# Side-chain replacements in a minibinder against a DUF1488 protein

The target is a bacterial DUF1488 domain-containing protein, and the sequence used here may represent a single domain of it. The binding site spans a stretch of β-strands and the helices and loops beside them, with a mix of aromatic, aliphatic and charged side chains.

Target sequence: MSQFIGAFEVTSKLTGQTYPCRFSHMWNGIATRHADTIDTKFFVDGQALVVGLAHTAFVKFREKTGRDLTDREASFVAAEYLRERLEEADVRPLYDVAHNDVLRLITQVGIK

Starting binder, a helical design of 89 residues: SRFFEFLKELGDPDVSEGVLKFLEKLYERNKEYIKEFVRNNPGEVDKEDFAQVGLYLAYKDGYKIEYRQIEKLKKIFYRMYEFVKRELQ

Structure prediction before any mutation:
Amino acid sequence: MSQFIGAFEVTSKLTGQTYPCRFSHMWNGIATRHADTIDTKFFVDGQALVVGLAHTAFVKFREKTGRDLTDREASFVAAEYLRERLEEADVRPLYDVAHNDVLRLITQVGIK
Amino acid sequence: SRFFEFLKELGDPDVSEGVLKFLEKLYERNKEYIKEFVRNNPGEVDKEDFAQVGLYLAYKDGYKIEYRQIEKLKKIFYRMYEFVKRELQ
Repeated sequence: MSQFIGAFEVTSKLTGQTYPCRFSHMWNGIATRHADTIDTKFFVDGQALVVGLAHTAFVKFREKTGRDLTDREASFVAAEYLRERLEEADVRPLYDVAHNDVLRLITQVGIK
Repeated sequence: SRFFEFLKELGDPDVSEGVLKFLEKLYERNKEYIKEFVRNNPGEVDKEDFAQVGLYLAYKDGYKIEYRQIEKLKKIFYRMYEFVKRELQ
């Protein structure tokens, strides 16, 4: 079982364009941009994009469930947000995923 | 070890013996992942990406990263990146 999400494809609902995507790595956003986030990097059609997950959502998840969200699970949450954005042809160098969107996506990808 | 000898050759007066020992343990615990990260991303990752990985692994191992120390640790990880590339040749 891979430690993180791997490669996947997204097809835009707006343009029909297909985006080959792959996960690169994650880090704490404090280290690069002074953000209280868990940041993830993806390569999307060869372009480096960052999806930053609000850390307060991880704290809330632990409060609700009694366990930590894993690095693998966080990579799937970030990828699901990226998929939603690319389906709408919304390509950016950085996506800031707010607390409530992180919690919604945790549920959406089936994490308990 | 070859990594410990590399660390001694850094000769950086701003890096304590305790930090060097921590980095040795960090590398030994994570060297397979670190090597795979560099091996599987040729031409797409650089020293900054490697430093992001290094700082994250340190954070996960409980190293308390204070803001003023981040840039000094990045420079150490830049040199570590060069060491790993040589080991993979």

In the starting model, binder helix 3 lies across target H25, M26 and W27, with salt bridges to target K41 and D71. Helix 2 and the following loop face target F4, R22, H25 and F43, while helix 4 meets target I30, A31 and H34.

All structures and outcomes here come from computed models of the complex, not from measurements. Each trial modifies the best design so far, called the reference, and is compared with it.

## 1. Y59M

Y59M is predicted to be beneficial. The tyrosine in binder helix 3 only grazes target N28 and H55, whereas methionine rests against N28. A flexible side chain may settle onto this surface more easily than a rigid ring. M59 is carried into the new reference.

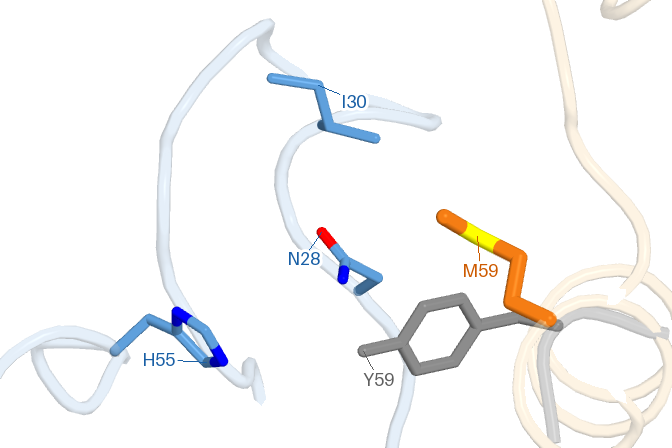
Y59M near target N28, I30 and H55, with the old side chain in gray, the new one in orange and target residues in blue. In every panel, a dashed line is a polar contact in that particular model; a bond that most other predictions lack is treated as absent in the text.

## 2. Q52R

With Q52R, the modelled interface deteriorates sharply. Glutamine in binder helix 3 hydrogen-bonds to target H25 and lies against W27 and T32. With arginine, the binder can no longer be placed reliably. The longer, charged side chain probably fits this space poorly and may be repelled by nearby target K41. The reference keeps Q52.

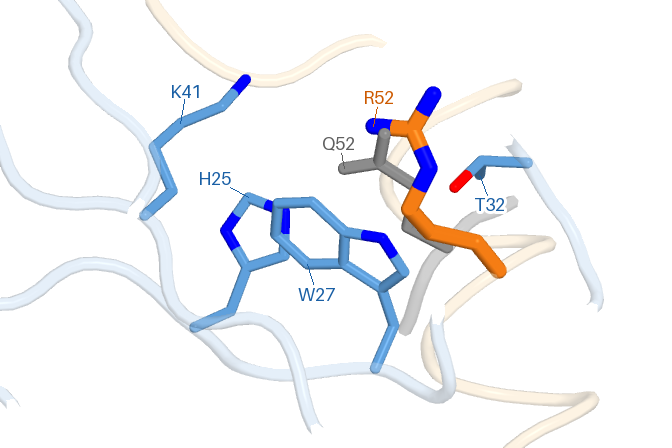
Q52R with target H25, W27, T32 and K41.

## 3. F37V and D49N

Together, F37V and D49N are computed to be highly unfavorable. Binder F37 in helix 2 and D49 in helix 3 both contact target H25, and D49 forms a salt bridge with target K41. The variant gives up a ring and a negative charge at once, and its binding mode becomes uncertain. Either loss could be responsible, and neither replacement is kept.

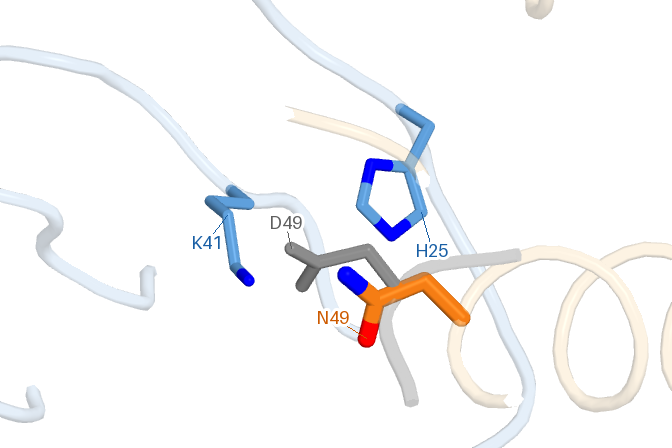
D49N beside target H25 and K41.

## 4. E44L

Predicted affinity increases with E44L. In the binder loop between helices 2 and 3, glutamate pairs with target R22 and leans on target F43. Leucine loses the salt bridge but keeps the F43 contact. A hydrophobic partner for that ring seems to be worth more here than the ion pair, which must compete with water. L44 joins M59 in the reference.

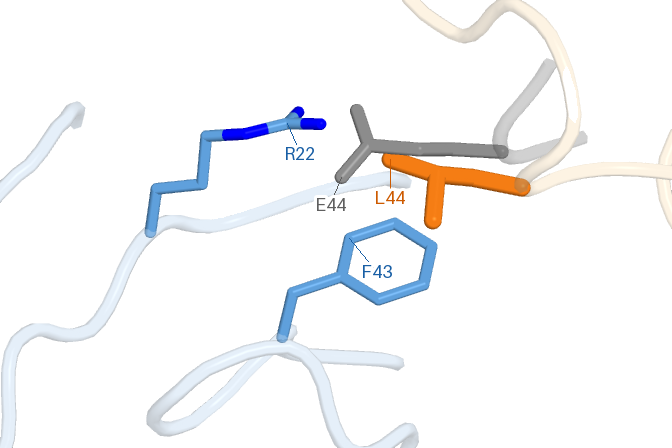
E44L with target R22 and F43.

## 5. F37S

F37S is predicted to be strongly deleterious. Phenylalanine lies against target H25, while serine makes no lasting target contact. The effects spread: binder N41 gains hydrogen bonds and packing with target S24, but binder L44 and Y56 lose their contacts with target F43 and F4, respectively. The ring appears to support the surrounding interface in a way the new polar contacts cannot replace. F37 stays.

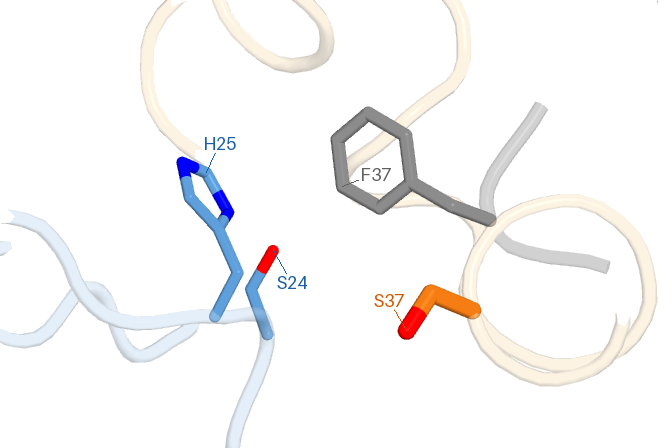
F37S near target S24 and H25.

## 6. I76V and K85E

The pair I76V and K85E greatly decreases predicted affinity. Both positions are in binder helix 4, and neither steadily touches the target before or after, so the contacts do not explain the result. Altered internal packing or charge balance is possible. The reference is unchanged.

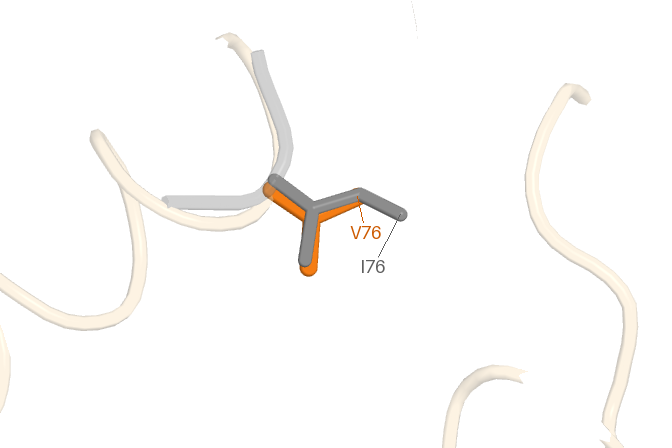
I76V, with no target residue close enough to be drawn.

## 7. V45I and R79K

Combining V45I with R79K is predicted to be neutral. Binder V45, in the loop, brushes target S24 and F43, and isoleucine brushes only F43. Position 79 in helix 4 keeps its positive charge and has no stable target contact in either form. Both are conservative changes outside the main contacts, and neither is adopted in this trial.

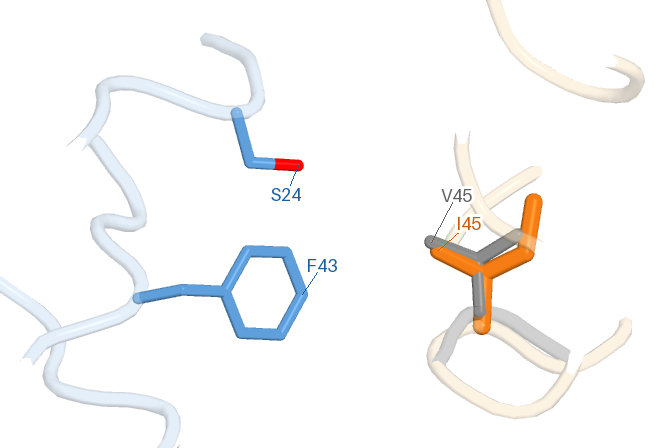
V45I alongside target S24 and F43.

## 8. N41M and D49N

N41M with D49N is computed to be very unfavorable. In the reference, binder loop residue N41 hydrogen-bonds to target R22, while binder D49 touches target H25 and pairs with target K41. Methionine lacks the polar amide, asparagine lacks the charge, and no dependable complex emerges. D49N has now appeared in two poor variants, though never alone, so its share remains uncertain. Both replacements are dropped.

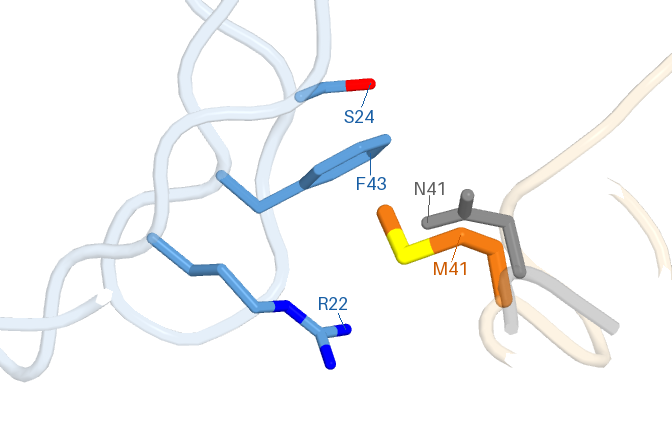
N41M with target R22, S24 and F43.

## 9. Q52I and V53Q

The modelled interface deteriorates severely with Q52I and V53Q. These neighbors in binder helix 3 both meet target H25, Q52 through a hydrogen bond and V53 through nonpolar contact. The replacements reverse that polar and nonpolar pattern, and the binder's placement becomes unreliable. H25 may need each kind of partner in its original position, although the two effects cannot be separated. The reference stands.

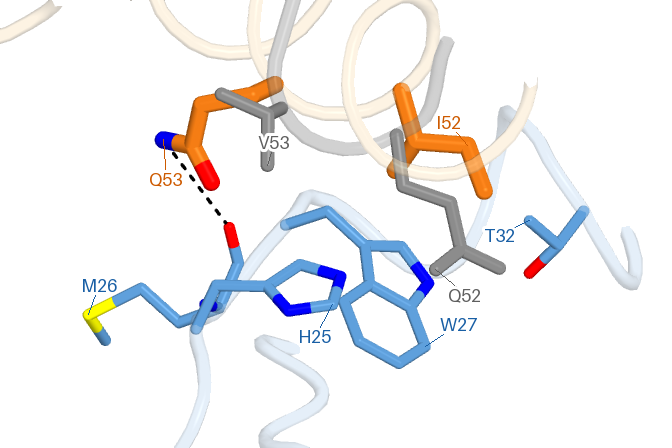
Q52I and V53Q with target H25, M26, W27 and T32.

## 10. K74Y

K74Y causes a large decrease in predicted affinity. Lysine in binder helix 4 donates a hydrogen bond to the backbone of target A31. Tyrosine still touches A31 but does not make that bond. This suggests that the backbone carbonyl is better served by a flexible, charged donor than by an aromatic surface. K74 is retained.

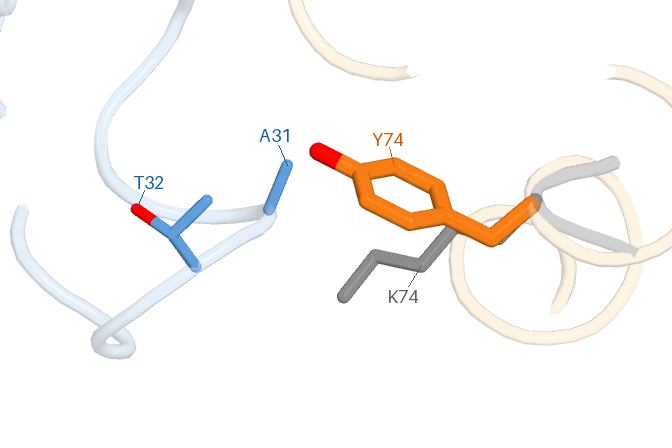
K74Y next to target A31 and T32.

## 11. L44E and Q52W

L44E plus Q52W is predicted to be highly deleterious. Binder L44 normally contacts target F43, and binder Q52 fits among target H25, W27 and T32, but the variant has no trustworthy docking geometry. L44E undoes the gain of trial 4. Since earlier designs dock with glutamate there, the bulky tryptophan is the likelier cause of the wider disruption. Neither is carried forward.

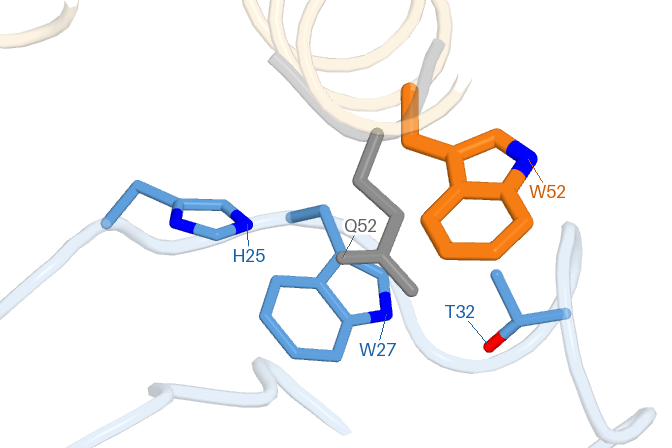
Q52W with target H25, W27 and T32.

## 12. D49G

On its own, D49G is computed to be strongly unfavorable. Glycine removes the side chain that touches target H25 and forms the salt bridge with target K41, and the model no longer settles on a clear complex. This isolates position 49 as important, though not its charge alone, because glycine may also destabilize binder helix 3. D49 remains.

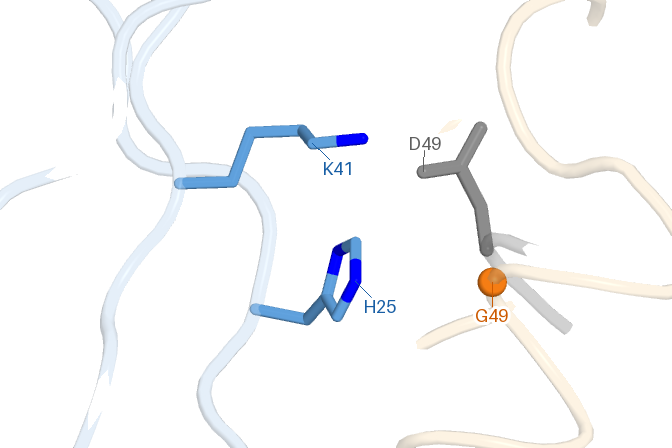
D49G near target H25 and K41.

## 13. V53I

Predicted affinity decreases with V53I. Both valine and isoleucine sit against target H25 from binder helix 3, so the contacts offer no clear explanation. The space may simply be too snug for an extra methylene group. The reference keeps valine.

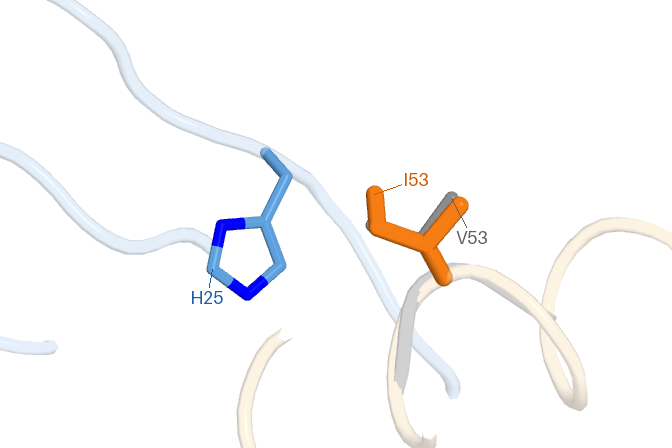
V53I beside target H25.

## 14. Y56T

Y56T makes the modelled interface deteriorate markedly. In the reference, this helix 3 tyrosine hydrogen-bonds to target Q3 and D71 and lies against F4, M26, W27 and D71. Threonine keeps the W27 contact and bonds to the backbone of target M26, but loses the rest. Tyrosine's advantage is probably its reach, with a broad ring holding a hydroxyl far from the helix. Y56 is kept.

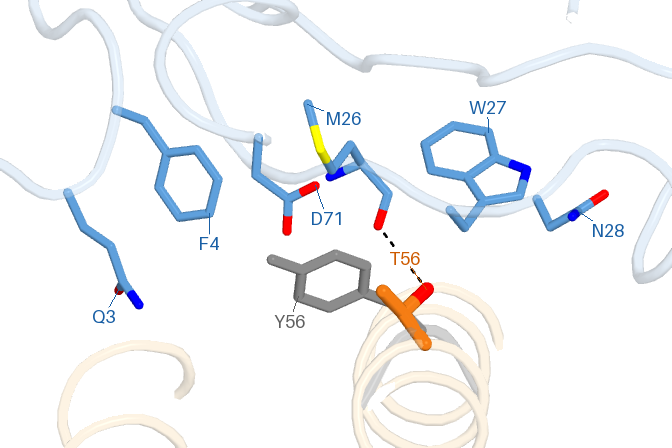
Y56T among target Q3, F4, M26, W27, N28 and D71.

## 15. K60L

K60L is predicted to be severely deleterious. Lysine in binder helix 3 forms a salt bridge with target D71, and with leucine the binder's position on the target is uncertain. Compare trial 4, where leucine also displaces a salt bridge but has an aromatic ring to rest on. Here it would face a carboxylate, presumably with little to gain. K60 stays.

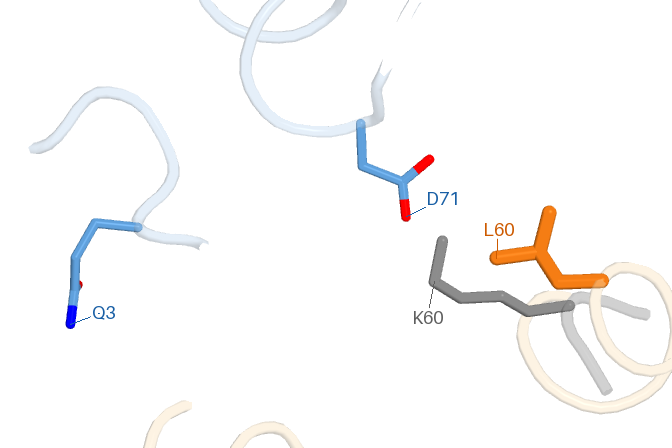
K60L with target Q3 and D71.

## 16. G11S

G11S leaves predicted affinity essentially unchanged. Neither glycine nor serine at this position in binder helix 1 makes a persistent target contact, which is consistent with a neutral result. The replacement is not taken up.

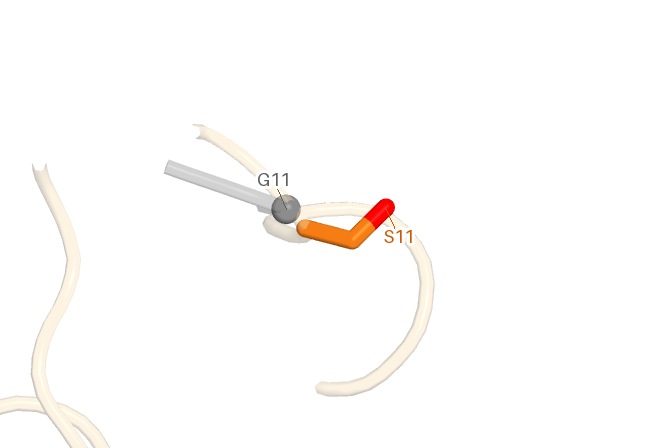
G11S, with no target residue near enough to be shown.

## 17. Y33S and L44V

The combination of Y33S and L44V is computed to be very unfavorable. Serine in binder helix 2 loses the contact that tyrosine makes with target F4, and binder Y56 loses touch with F4 too. Valine in the loop still reaches target F43. The contacts point toward the loss of aromatic packing around F4, but neither replacement is tested alone. The reference is unchanged.

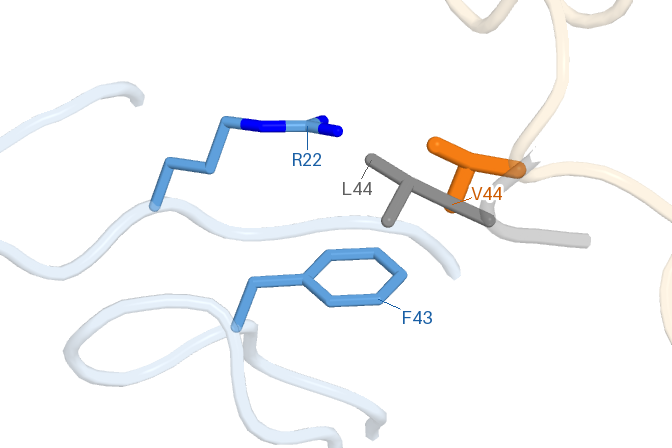
L44V near target R22 and F43.

## 18. F37L and V45I

With F37L and V45I, the modelled interface deteriorates. Leucine gives up phenylalanine's contact with target H25 and only skims target S24. At binder position 45, glancing contacts shift from target S24 and F43 to S24 and H25. Given trials 5 and 7, the missing ring is the more plausible cause. This pair is set aside.

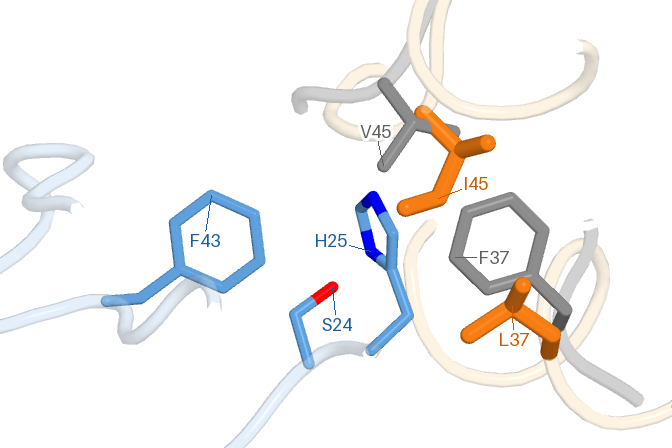
F37L and V45I with target S24, H25 and F43.

## 19. F22M and V45I

F22M together with V45I is predicted to be beneficial. Binder position 22, in helix 2, has no sustained target contact with either side chain, and binder I45 only grazes target F43, whereas valine also brushes S24. Elsewhere, binder Y67 gains a contact with target I30. A small rearrangement of the helices could account for this, but the direct contacts do not explain the gain, and neither replacement can be credited alone. Both enter the reference.

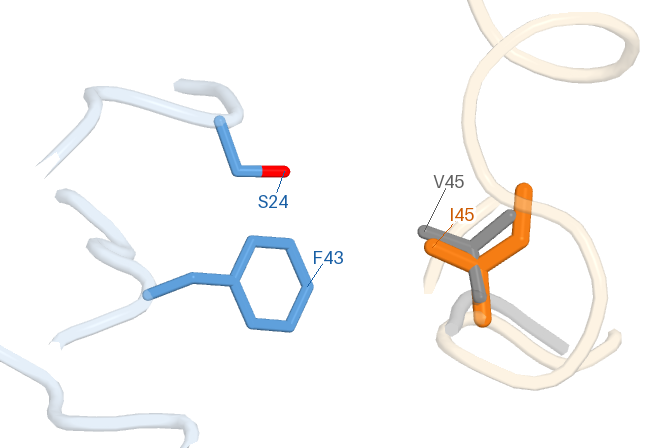
V45I near target S24 and F43.

## The final design

The best design overall carries F22M, E44L, V45I and Y59M. Its interface is modelled with confidence and is computed to be far more favorable than that of the starting binder.

Final sequence: SRFFEFLKELGDPDVSEGVLKMLEKLYERNKEYIKEFVRNNPGLIDKEDFAQVGLYLAMKDGYKIEYRQIEKLKKIFYRMYEFVKRELQ

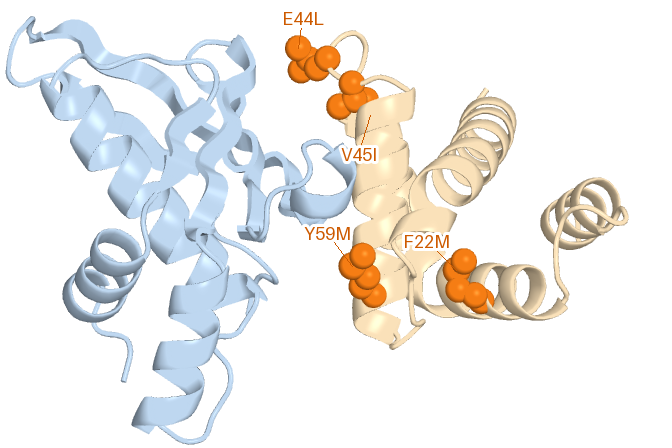
The final complex, with the target in pale blue, the binder in pale orange and side chains that differ from the start as orange spheres.

## What this target wants from a binder

The predictions place binder helix 3 at the center of the interface. They favor aspartate at 49 opposite target K41, and lysine at 60 opposite target D71. Between these, they favor glutamine at 52 to hydrogen-bond with target H25, a compact valine at 53, and tyrosine at 56 to span target Q3, F4, M26, W27 and D71.

Around this center, the models prefer an aromatic ring at binder position 37 against target H25, and probably another at 33 against target F4. Hydrophobic leucine at 44 suits target F43, flexible methionine at 59 suits target N28, and lysine at 74 supplies a hydrogen bond to the backbone of target A31. Binder Y67 and I70 cover target I30, A31 and H34, but no alternatives are tested there. Binder M22 and I45 are supported only as a pair.

The predictions argue against removing the charged side chains at binder positions 49 and 60, enlarging 52 or 53, shrinking the rings at 37 and 56, or trading the lysine at 74 for tyrosine. They also favor caution away from the interface, where replacements with no steady target contact can still lower predicted affinity substantially.